# Tuning a minibinder against ribosomal protein eL30

The binder covers a helical surface of large ribosomal subunit protein eL30 from the DPANN group, where leucines, a tyrosine and a histidine lie among charged side chains. All structures and binding changes described here are predictions from a computational model, not laboratory observations.

Target sequence: MDVNIEIRRAVDTGKVDFGEKQTEKNILKGNGELIIISSNAKKLLKERLEHYSKLSEIPFYEFPGTSNELGSVCGKPFAVSVMTVLNKGKSKIIEIKDTEQTTKKKVTRKNPKKTTKKTVKDK

Starting binder, 66 residues: NEEYRNIVRIIREYLRYLDQREEPGRDELREEAYEELIDYYEKLGDRRGVRESRRKLRRVRRRMAQ

Predicted structure:
Amino acid sequence: MDVNIEIRRAVDTGKVDFGEKQTEKNILKGNGELIIISSNAKKLLKERLEHYSKLSEIPFYEFPGTSNELGSVCGKPFAVSVMTVLNKGKSKIIEIKDTEQTTKKKVTRKNPKKTTKKTVKDK
Amino acid sequence: NEEYRNIVRIIREYLRYLDQREEPGRDELREEAYEELIDYYEKLGDRRGVRESRRKLRRVRRRMAQ
């Protein structure tokens, strides 16, 4: 799935809250279907909210971009360090929790350097 | 009340988690957690919880001032 499209669809057709304070309150109350945090969020904030999310049994997803990029994906003129998806709307964003847990780029190495292809040295 | 008790339970479990990981910088997390814990104990009317949490918060703040 295209994560950016699905995040925006959740914003446009569902219900979300932005910001650290609102997200923390949502998590502690058990409200929300998914928590999304930017990759450049402060480490201590991420650790706290991730642990609260685990205890509240709400999926926690780290967006692979900055808070500025996440804000742009959401169509907002401000940076988004963290957000709550309260309702996915028409999006498929909830499915990301199952995909992201084991996301490794499926680097299809047809050839892990064991194949002795003739190499041409160049500089 | 049940919602507030569940919130208190979550914050206390988080504080136990922090105590198992004695890394530098943990006191800022403890301070925030105790401040919230006090707020929810007050909403519950749990005076013992408030007093105990305030005592622990003061201890955390003394360490941070070092």
């Amino acid at each position: 799935m295209d994560v950016n499209i699905e995040i925006r669809r959740a914003v446009d057709t569902g219900k979300v809250d932005f910001g650290e304070k609102q997200t923390e309150k949502n998590i502690l109350k058990g409200n929300g279907e998914l928590i999304i945090i930017s990759s450049n969020a402060k480490k201590l904030l991420k650790e706290r909210l991730e642990h609260y999310s685990k205890l509240s049994e709400i999926p926690f997803y780290e967006f692979p971009g900055t808070s500025n990029e996440l804000g742009s994906v959401c169509g907002k003129p401000f940076a988004v360090s963290v957000m709550t998806v309260l309702n996915k709307g028409k999006s498929k964003i909830i499915e990301i929790k199952d995909t992201e847990q084991t996301t490794k780029k499926k680097v299809t190495r047809k050839n892990p350097k064991k194949t002795t292809k003739k190499t041409v040295k160049d500089k | 009340n049940e919602e507030y008790r569940n919130i208190v339970r979550i914050i206390r479990e988080y504080l136990r988690y922090l105590d198992q990981r004695e890394e530098p910088g943990r006191d800022e997390l403890r301070e925030e957690a105790y401040e919230e814990l006090i707020d929810y104990y007050e909403k519950l009317g749990d005076r013992r919880g408030v007093r105990e949490s305030r005592r622990k918060l003061r201890r955390v703040r003394r360490r941070m001032a070092q």

At the outset, the binder's first helix lies across target L28, K29, R48, H51, Y52 and L55, while its second helix meets target E24, L44, E47 and R48. In each round, a script makes substitutions in the best design so far, called the reference, and the variant is compared with it.

1. Y17F/R21N alters binder Y17, which rests on target H51 from the first helix, and loop residue R21, which grazes target E47. Applied to the reference, the pair is predicted to be about binding-neutral, and it is not kept. F17 still rests on target H51, N21 has no lasting contact, and binder E13 leaves target L55. The ring at position 17 seems able to hold its contact without the hydroxyl.

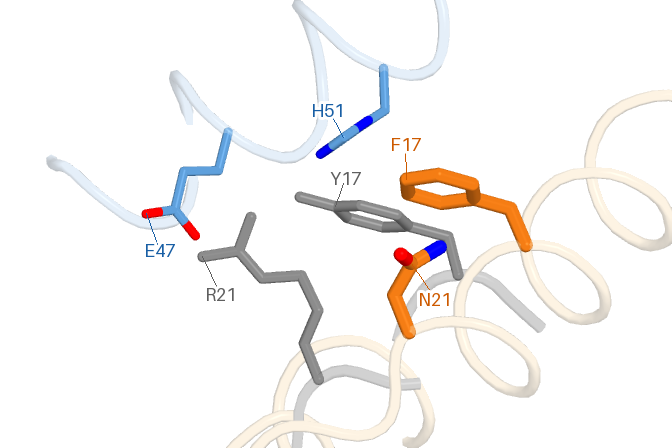
Y17F/R21N beside target E47 and H51, with old side chains in gray, new ones in orange and target residues in blue. Here and below, any dashes link polar atoms that lie close in one sampled model; the discussion ignores those that don't recur across predictions.

2. Y14N replaces a first-helix tyrosine that lies against target R48, H51 and Y52. The variant's modelled grip on the target loosens, so the reference stands. The model cannot place this binder reliably, leaving no new contacts to read. A small amide probably cannot supply the broad packing surface of a ring.

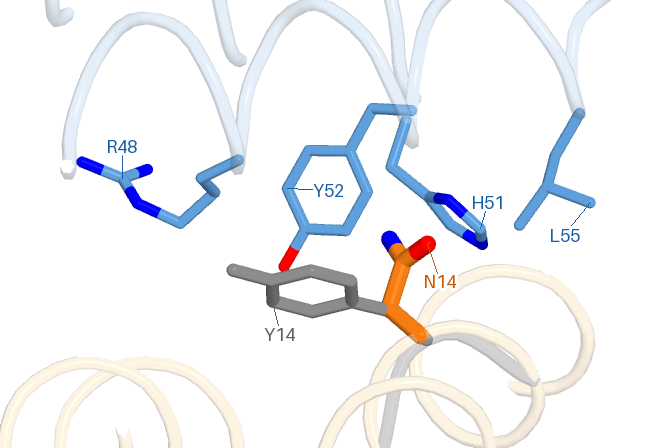
Y14N laid onto the reference pose, with target R48, H51, Y52 and L55.

3. Y14H/I38V changes that same tyrosine, along with second-helix I38, which has no stable contact with the target. The variant is predicted to engage the target far more strongly than the reference does, and it becomes the new reference. H14 lies against target H51 and Y52 and forms a hydrogen bond to H51, while V38 stays out of contact. Binder I11 now meets target Y52, and binder E32 loses its salt bridge to target R48 and sits near target E24. A compact ring that also hydrogen-bonds is the likeliest source of the gain, although neither substitution is tested alone.

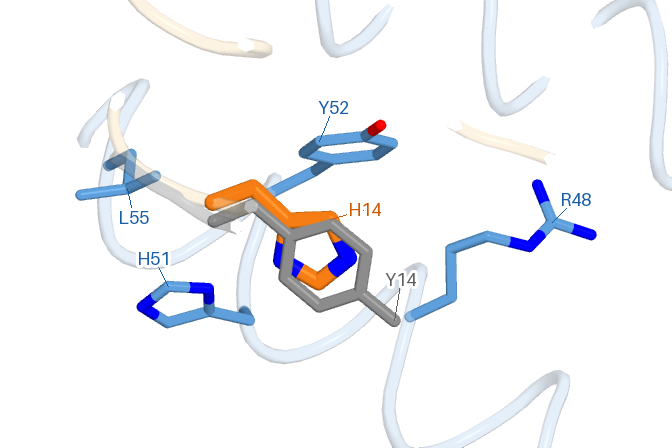
Y14H among target R48, H51, Y52 and L55.

4. R21K/E36R changes loop residue R21, now without a steady partner, and second-helix E36. In the reference, this glutamate forms a salt bridge with target R48 and a hydrogen bond with target Y52, but lies near the like charge of target E24. The pair favors binding in the model and is carried forward. K21 makes no lasting contact, R36 only brushes target E24, and binder E32 regains its salt bridge to target R48. Less crowding of negative charge may outweigh the bonds given up.

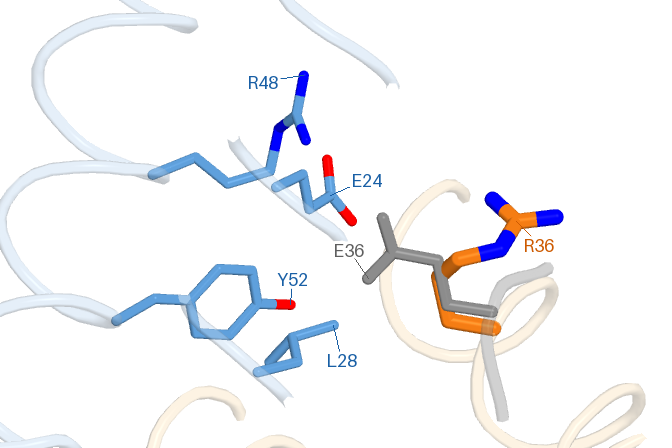
E36R with target E24, L28, R48 and Y52.

5. E23S replaces a loop glutamate that sits close to another negative side chain, target E47. The variant's predicted grip tightens, and it takes over as the reference. S23 has no steady contact with the target. Because this substitution comes alone, the gain belongs to it, and relief of repulsion is the plausible cause. A design can therefore improve without adding a contact.

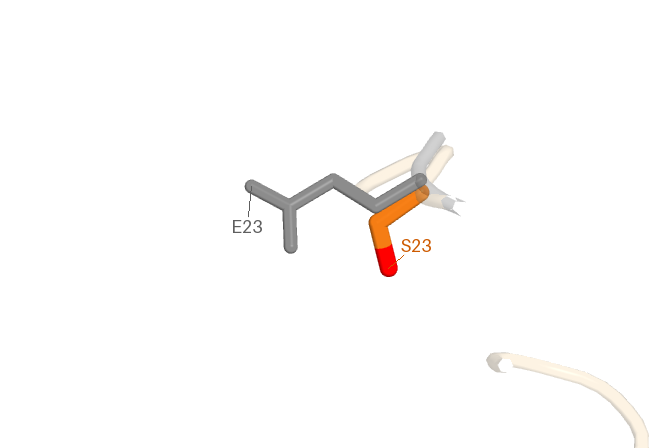
E23S, with the old binder laid onto the new pose and no target residue near enough to draw.

6. E13A/E22D/R36E alters first-helix E13, which leans on target L55, loop residue E22, which has no regular partner, and R36, which brushes target E24. The variant is expected to engage the target less strongly than the reference does and is set aside. A13 still meets target L55, D22 stays free, and E36 recovers its bonds to target R48 and Y52. Target K29 gains a salt bridge from binder E3 but loses touch with binder I7. Renewed repulsion between binder E36 and target E24 may contribute, but the three effects cannot be separated.

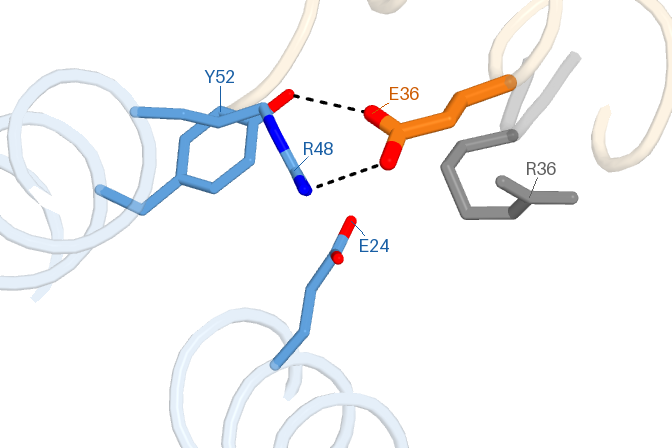
R36E with target E24, R48 and Y52.

7. L29A/E32Y/R36E falls entirely in the second helix. Binder L29 lies against target L44, E47 and R48, binder E32 rests on target R48 near target E24, and binder R36 skims that same glutamate. Applied to the reference, the set is computed to favor binding, and all three substitutions are kept. Y32 packs against target E24 and R48 and hydrogen-bonds to both. A29 only grazes target L44, E36 hydrogen-bonds to target Y52, and binder H14 reaches target R48. Binder I7 and I11 slip from target K29 and Y52, respectively. A neutral tyrosine plausibly suits the oppositely charged target pair, and removing the charge at position 32 may make glutamate at 36 easier to accommodate.

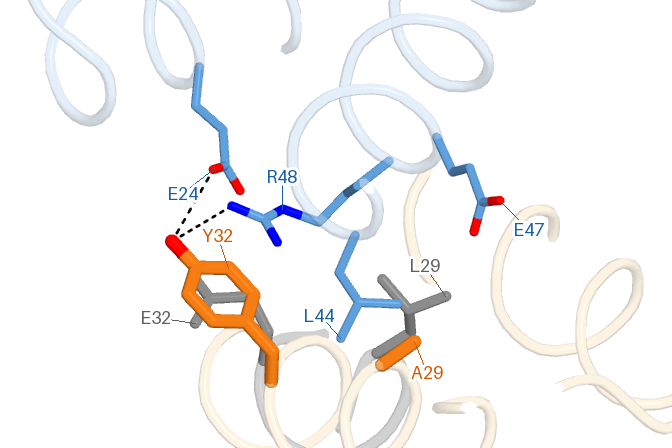
L29A/E32Y with target E24, L44, E47 and R48.

8. H14M/Y17N replaces two first-helix rings. H14 contacts target R48, H51 and Y52, with a hydrogen bond to H51, and Y17 rests on that same target histidine. The modelled grip loosens sharply, and the variant is dropped. No dependable bound structure emerges. Stripping both rings from around target H51 is a reasonable explanation, though the share of each is unknown.

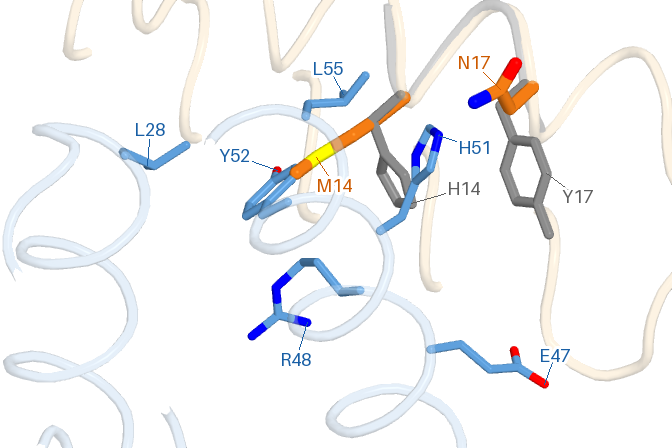
H14M/Y17N laid onto the reference pose, with target L28, E47, R48, H51, Y52 and L55.

9. Y32W/A33Y changes neighbors in the second helix: Y32, bonded to target E24 and R48, and A33, in light contact with target Y52. The variant is predicted to engage the target far less strongly than the reference does, and it is discarded. Its placement on the target is uncertain. Tryptophan lacks the tyrosine hydroxyl, and a large ring may not fit where alanine sits, so lost bonding and crowding are both possible.

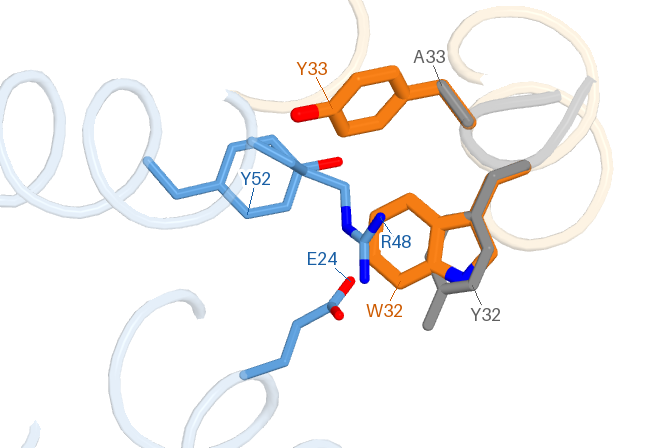
Y32W/A33Y laid onto the reference pose, with target E24, R48 and Y52.

10. I7Y/H14P/Y17F alters the first helix, where I7 touches target L28, H14 sits among target R48, H51 and Y52, and Y17 meets target H51. The set strongly disfavors binding in the model, so the reference is unchanged. The prediction settles on no trustworthy arrangement. Proline is the main suspect, since it removes histidine's contacts and lacks the backbone NH that a helix uses for hydrogen bonding, but added bulk at position 7 could also matter.

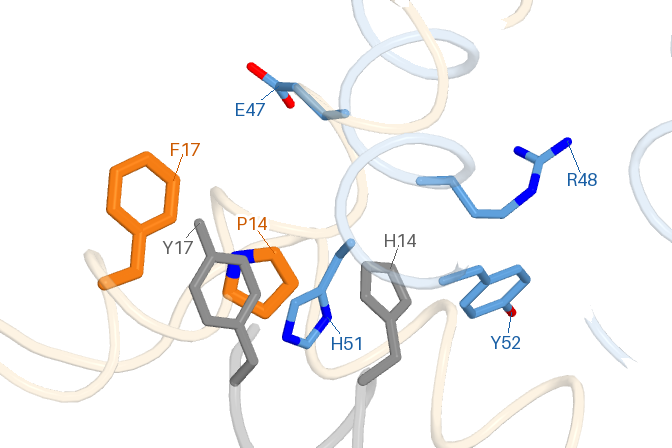
H14P/Y17F laid onto the reference pose, with target E47, R48, H51 and Y52.

11. A29L/Y32F/K43Q changes three second-helix residues: A29, which grazes target L44, Y32, which bonds to target E24 and R48, and K43, which has no stable contact. The predicted grip loosens, and the variant is not kept. L29 lies against target L44 and R48, and Q43 stays free. F32 still rests on target R48 but loses the hydrogen bonds and its contact with target E24. This suggests that the tyrosine hydroxyl matters, although the accompanying substitutions prevent a clean test.

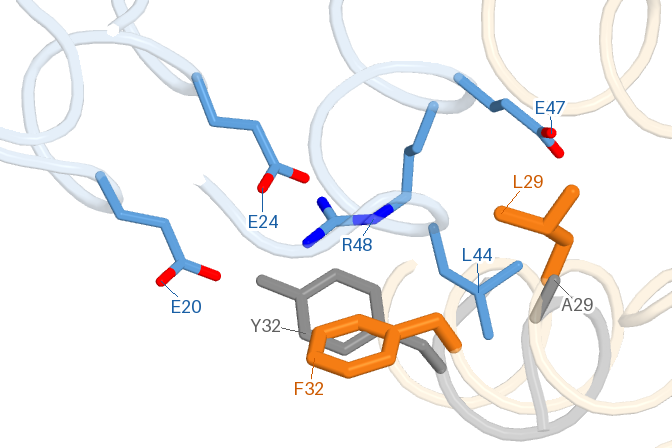
A29L/Y32F with target E20, E24, L44, E47 and R48.

12. I10Y/E28L replaces first-helix I10, nestled among target L28, Y52 and L55, and second-helix E28, which lies on target L44. The variant is computed to engage the target far less strongly than the reference does and is rejected. Y10 keeps those partners, adds target S56 and hydrogen-bonds to the backbone of target L55, while the binder's new L28 still meets target L44. Binder Y17 gains target E47, and binder E36 loses its bond to target Y52. These contacts do not readily explain so large a loss, though the bigger ring may disturb how the helices sit.

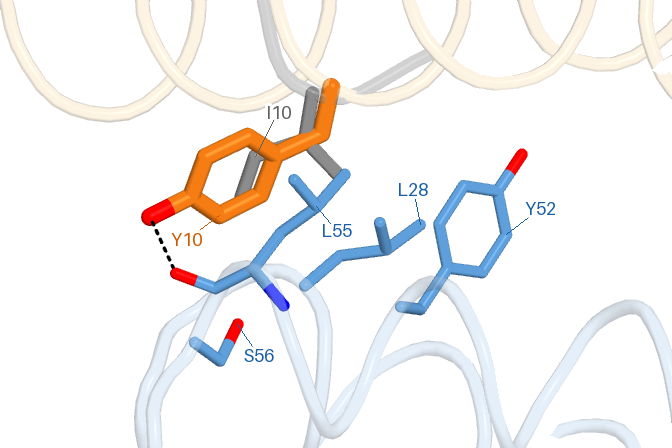
I10Y with target L28, Y52, L55 and S56.

13. Q20E/E36R changes first-helix Q20, which has no steady partner, and E36, which hydrogen-bonds to target Y52 near target E24. Applied to the reference, the pair is roughly binding-neutral in the prediction and is not adopted. E20 remains out of contact, and R36 just reaches target E24. Losing a bond and losing a repulsion may cancel. The contrast with round 4, when binder position 32 is still acidic, suggests that a substitution's value depends on its neighbors.

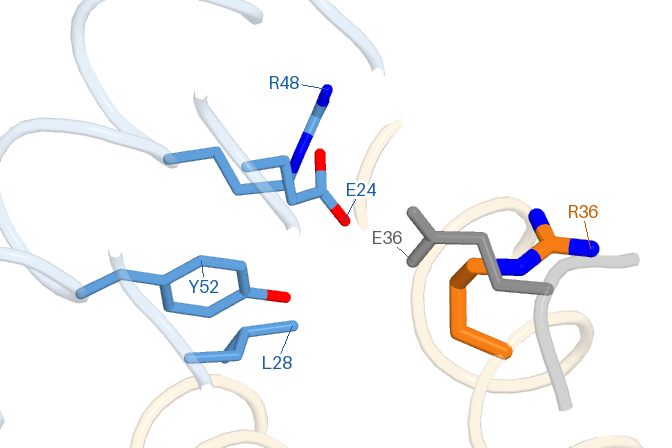
E36R beside target E24, L28, R48 and Y52.

14. I11V/E28R alters first-helix I11, in slight contact with target L28 and Y52, and binder E28, which rests on target L44. The modelled grip neither tightens nor loosens appreciably, and the reference stays. Both new residues keep the contacts of the old ones. Position 28 probably tolerates charge reversal because either side chain offers methylene groups to the target leucine.

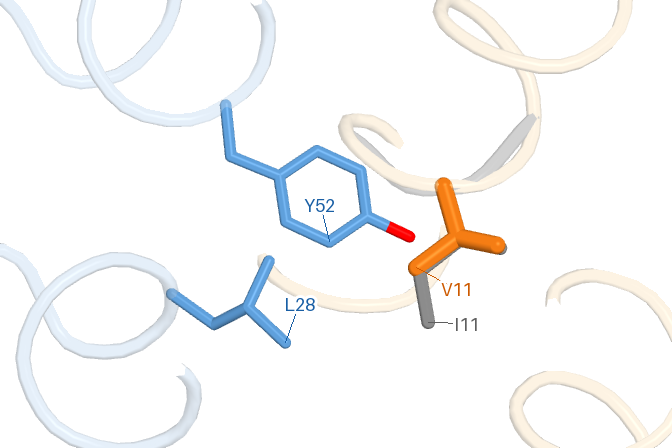
I11V with target L28 and Y52, the old binder laid onto the new pose.

15. Y17F/E28R changes the binder residues that lie on target H51 and L44, respectively. The variant is expected to engage the target about as strongly as the reference does, and it is not carried forward. F17 touches target E47 as well as H51, and R28 stays on target L44. As rounds 1 and 14 suggest, neither the hydroxyl at 17 nor the sign of the charge at 28 seems important.

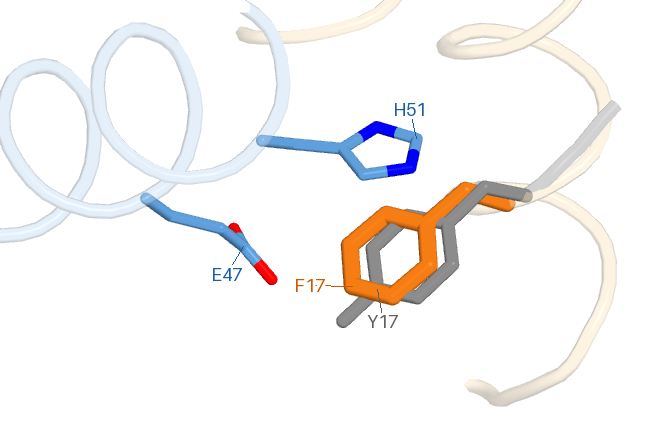
Y17F with target E47 and H51.

16. Y17F/E36M changes Y17, on target H51, and E36, which bonds to target Y52 close to target E24. The pair is predicted to disfavor binding, so the reference holds. F17 meets target E47 and H51, M36 lies against target E24 and Y52 without a hydrogen bond, and binder E13 leaves target L55. Since Y17F appears in two neutral variants, methionine is the likelier cause. Arginine also gives up the bond yet is tolerated, so this polar site may simply prefer a charged side chain.

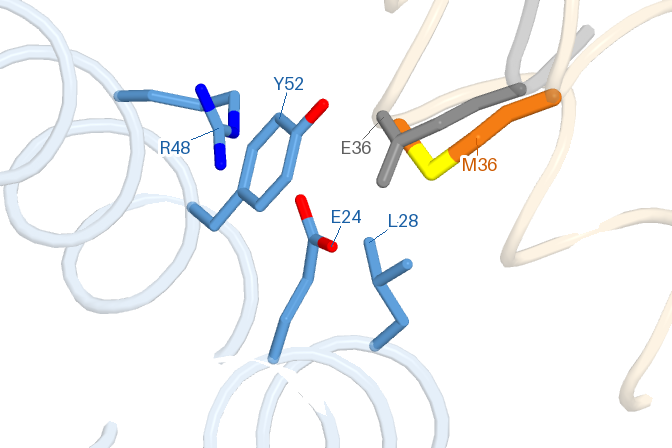
E36M with target E24, L28, R48 and Y52.

The best design overall comes from round 7 and is predicted to bind far better than the starting binder. It carries Y14H/R21K/E23S/L29A/E32Y/I38V, with position 36 back at glutamate, and its interface is modelled with confidence.

Final binder: NEEYRNIVRIIREHLRYLDQKESPGRDEAREYAYEELVDYYEKLGDRRGVRESRRKLRRVRRRMAQ

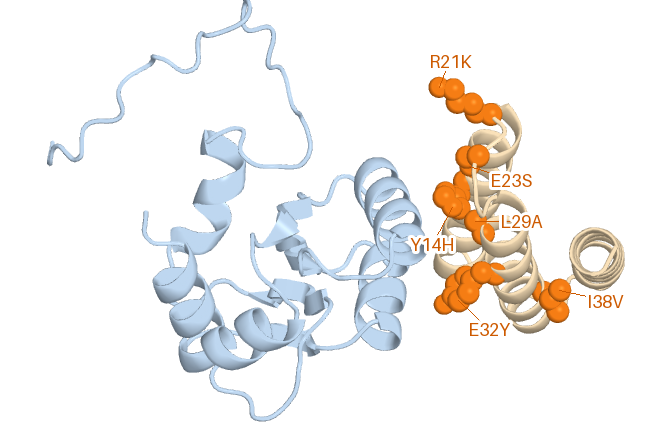
The whole final complex, with the target in pale blue, the binder in pale orange and side chains that differ from the start as orange spheres.

For this target, the predictions favor a first helix with aliphatic side chains on the hydrophobic patch: I7 on target L28, and I10 among target L28, Y52 and L55. Binder E3 and E13 flank them, against target K29 and L55. Position 14 does best as histidine, lying on target R48, H51 and Y52 and hydrogen-bonding to H51, while position 17 accepts tyrosine or phenylalanine.

On the second helix, they favor tyrosine at 32, bridging target E24 and R48, with alanines nearby at 29 and 33. With that tyrosine present, positions 28 and 36 accept glutamate or arginine. The clearest things to avoid are negative charge at loop position 23, near target E47, and loss of the aromatic ring at 14. Combined substitutions also argue, less directly, against proline in the first helix, bulky rings at 10 or 33, phenylalanine or tryptophan at 32, and methionine at 36.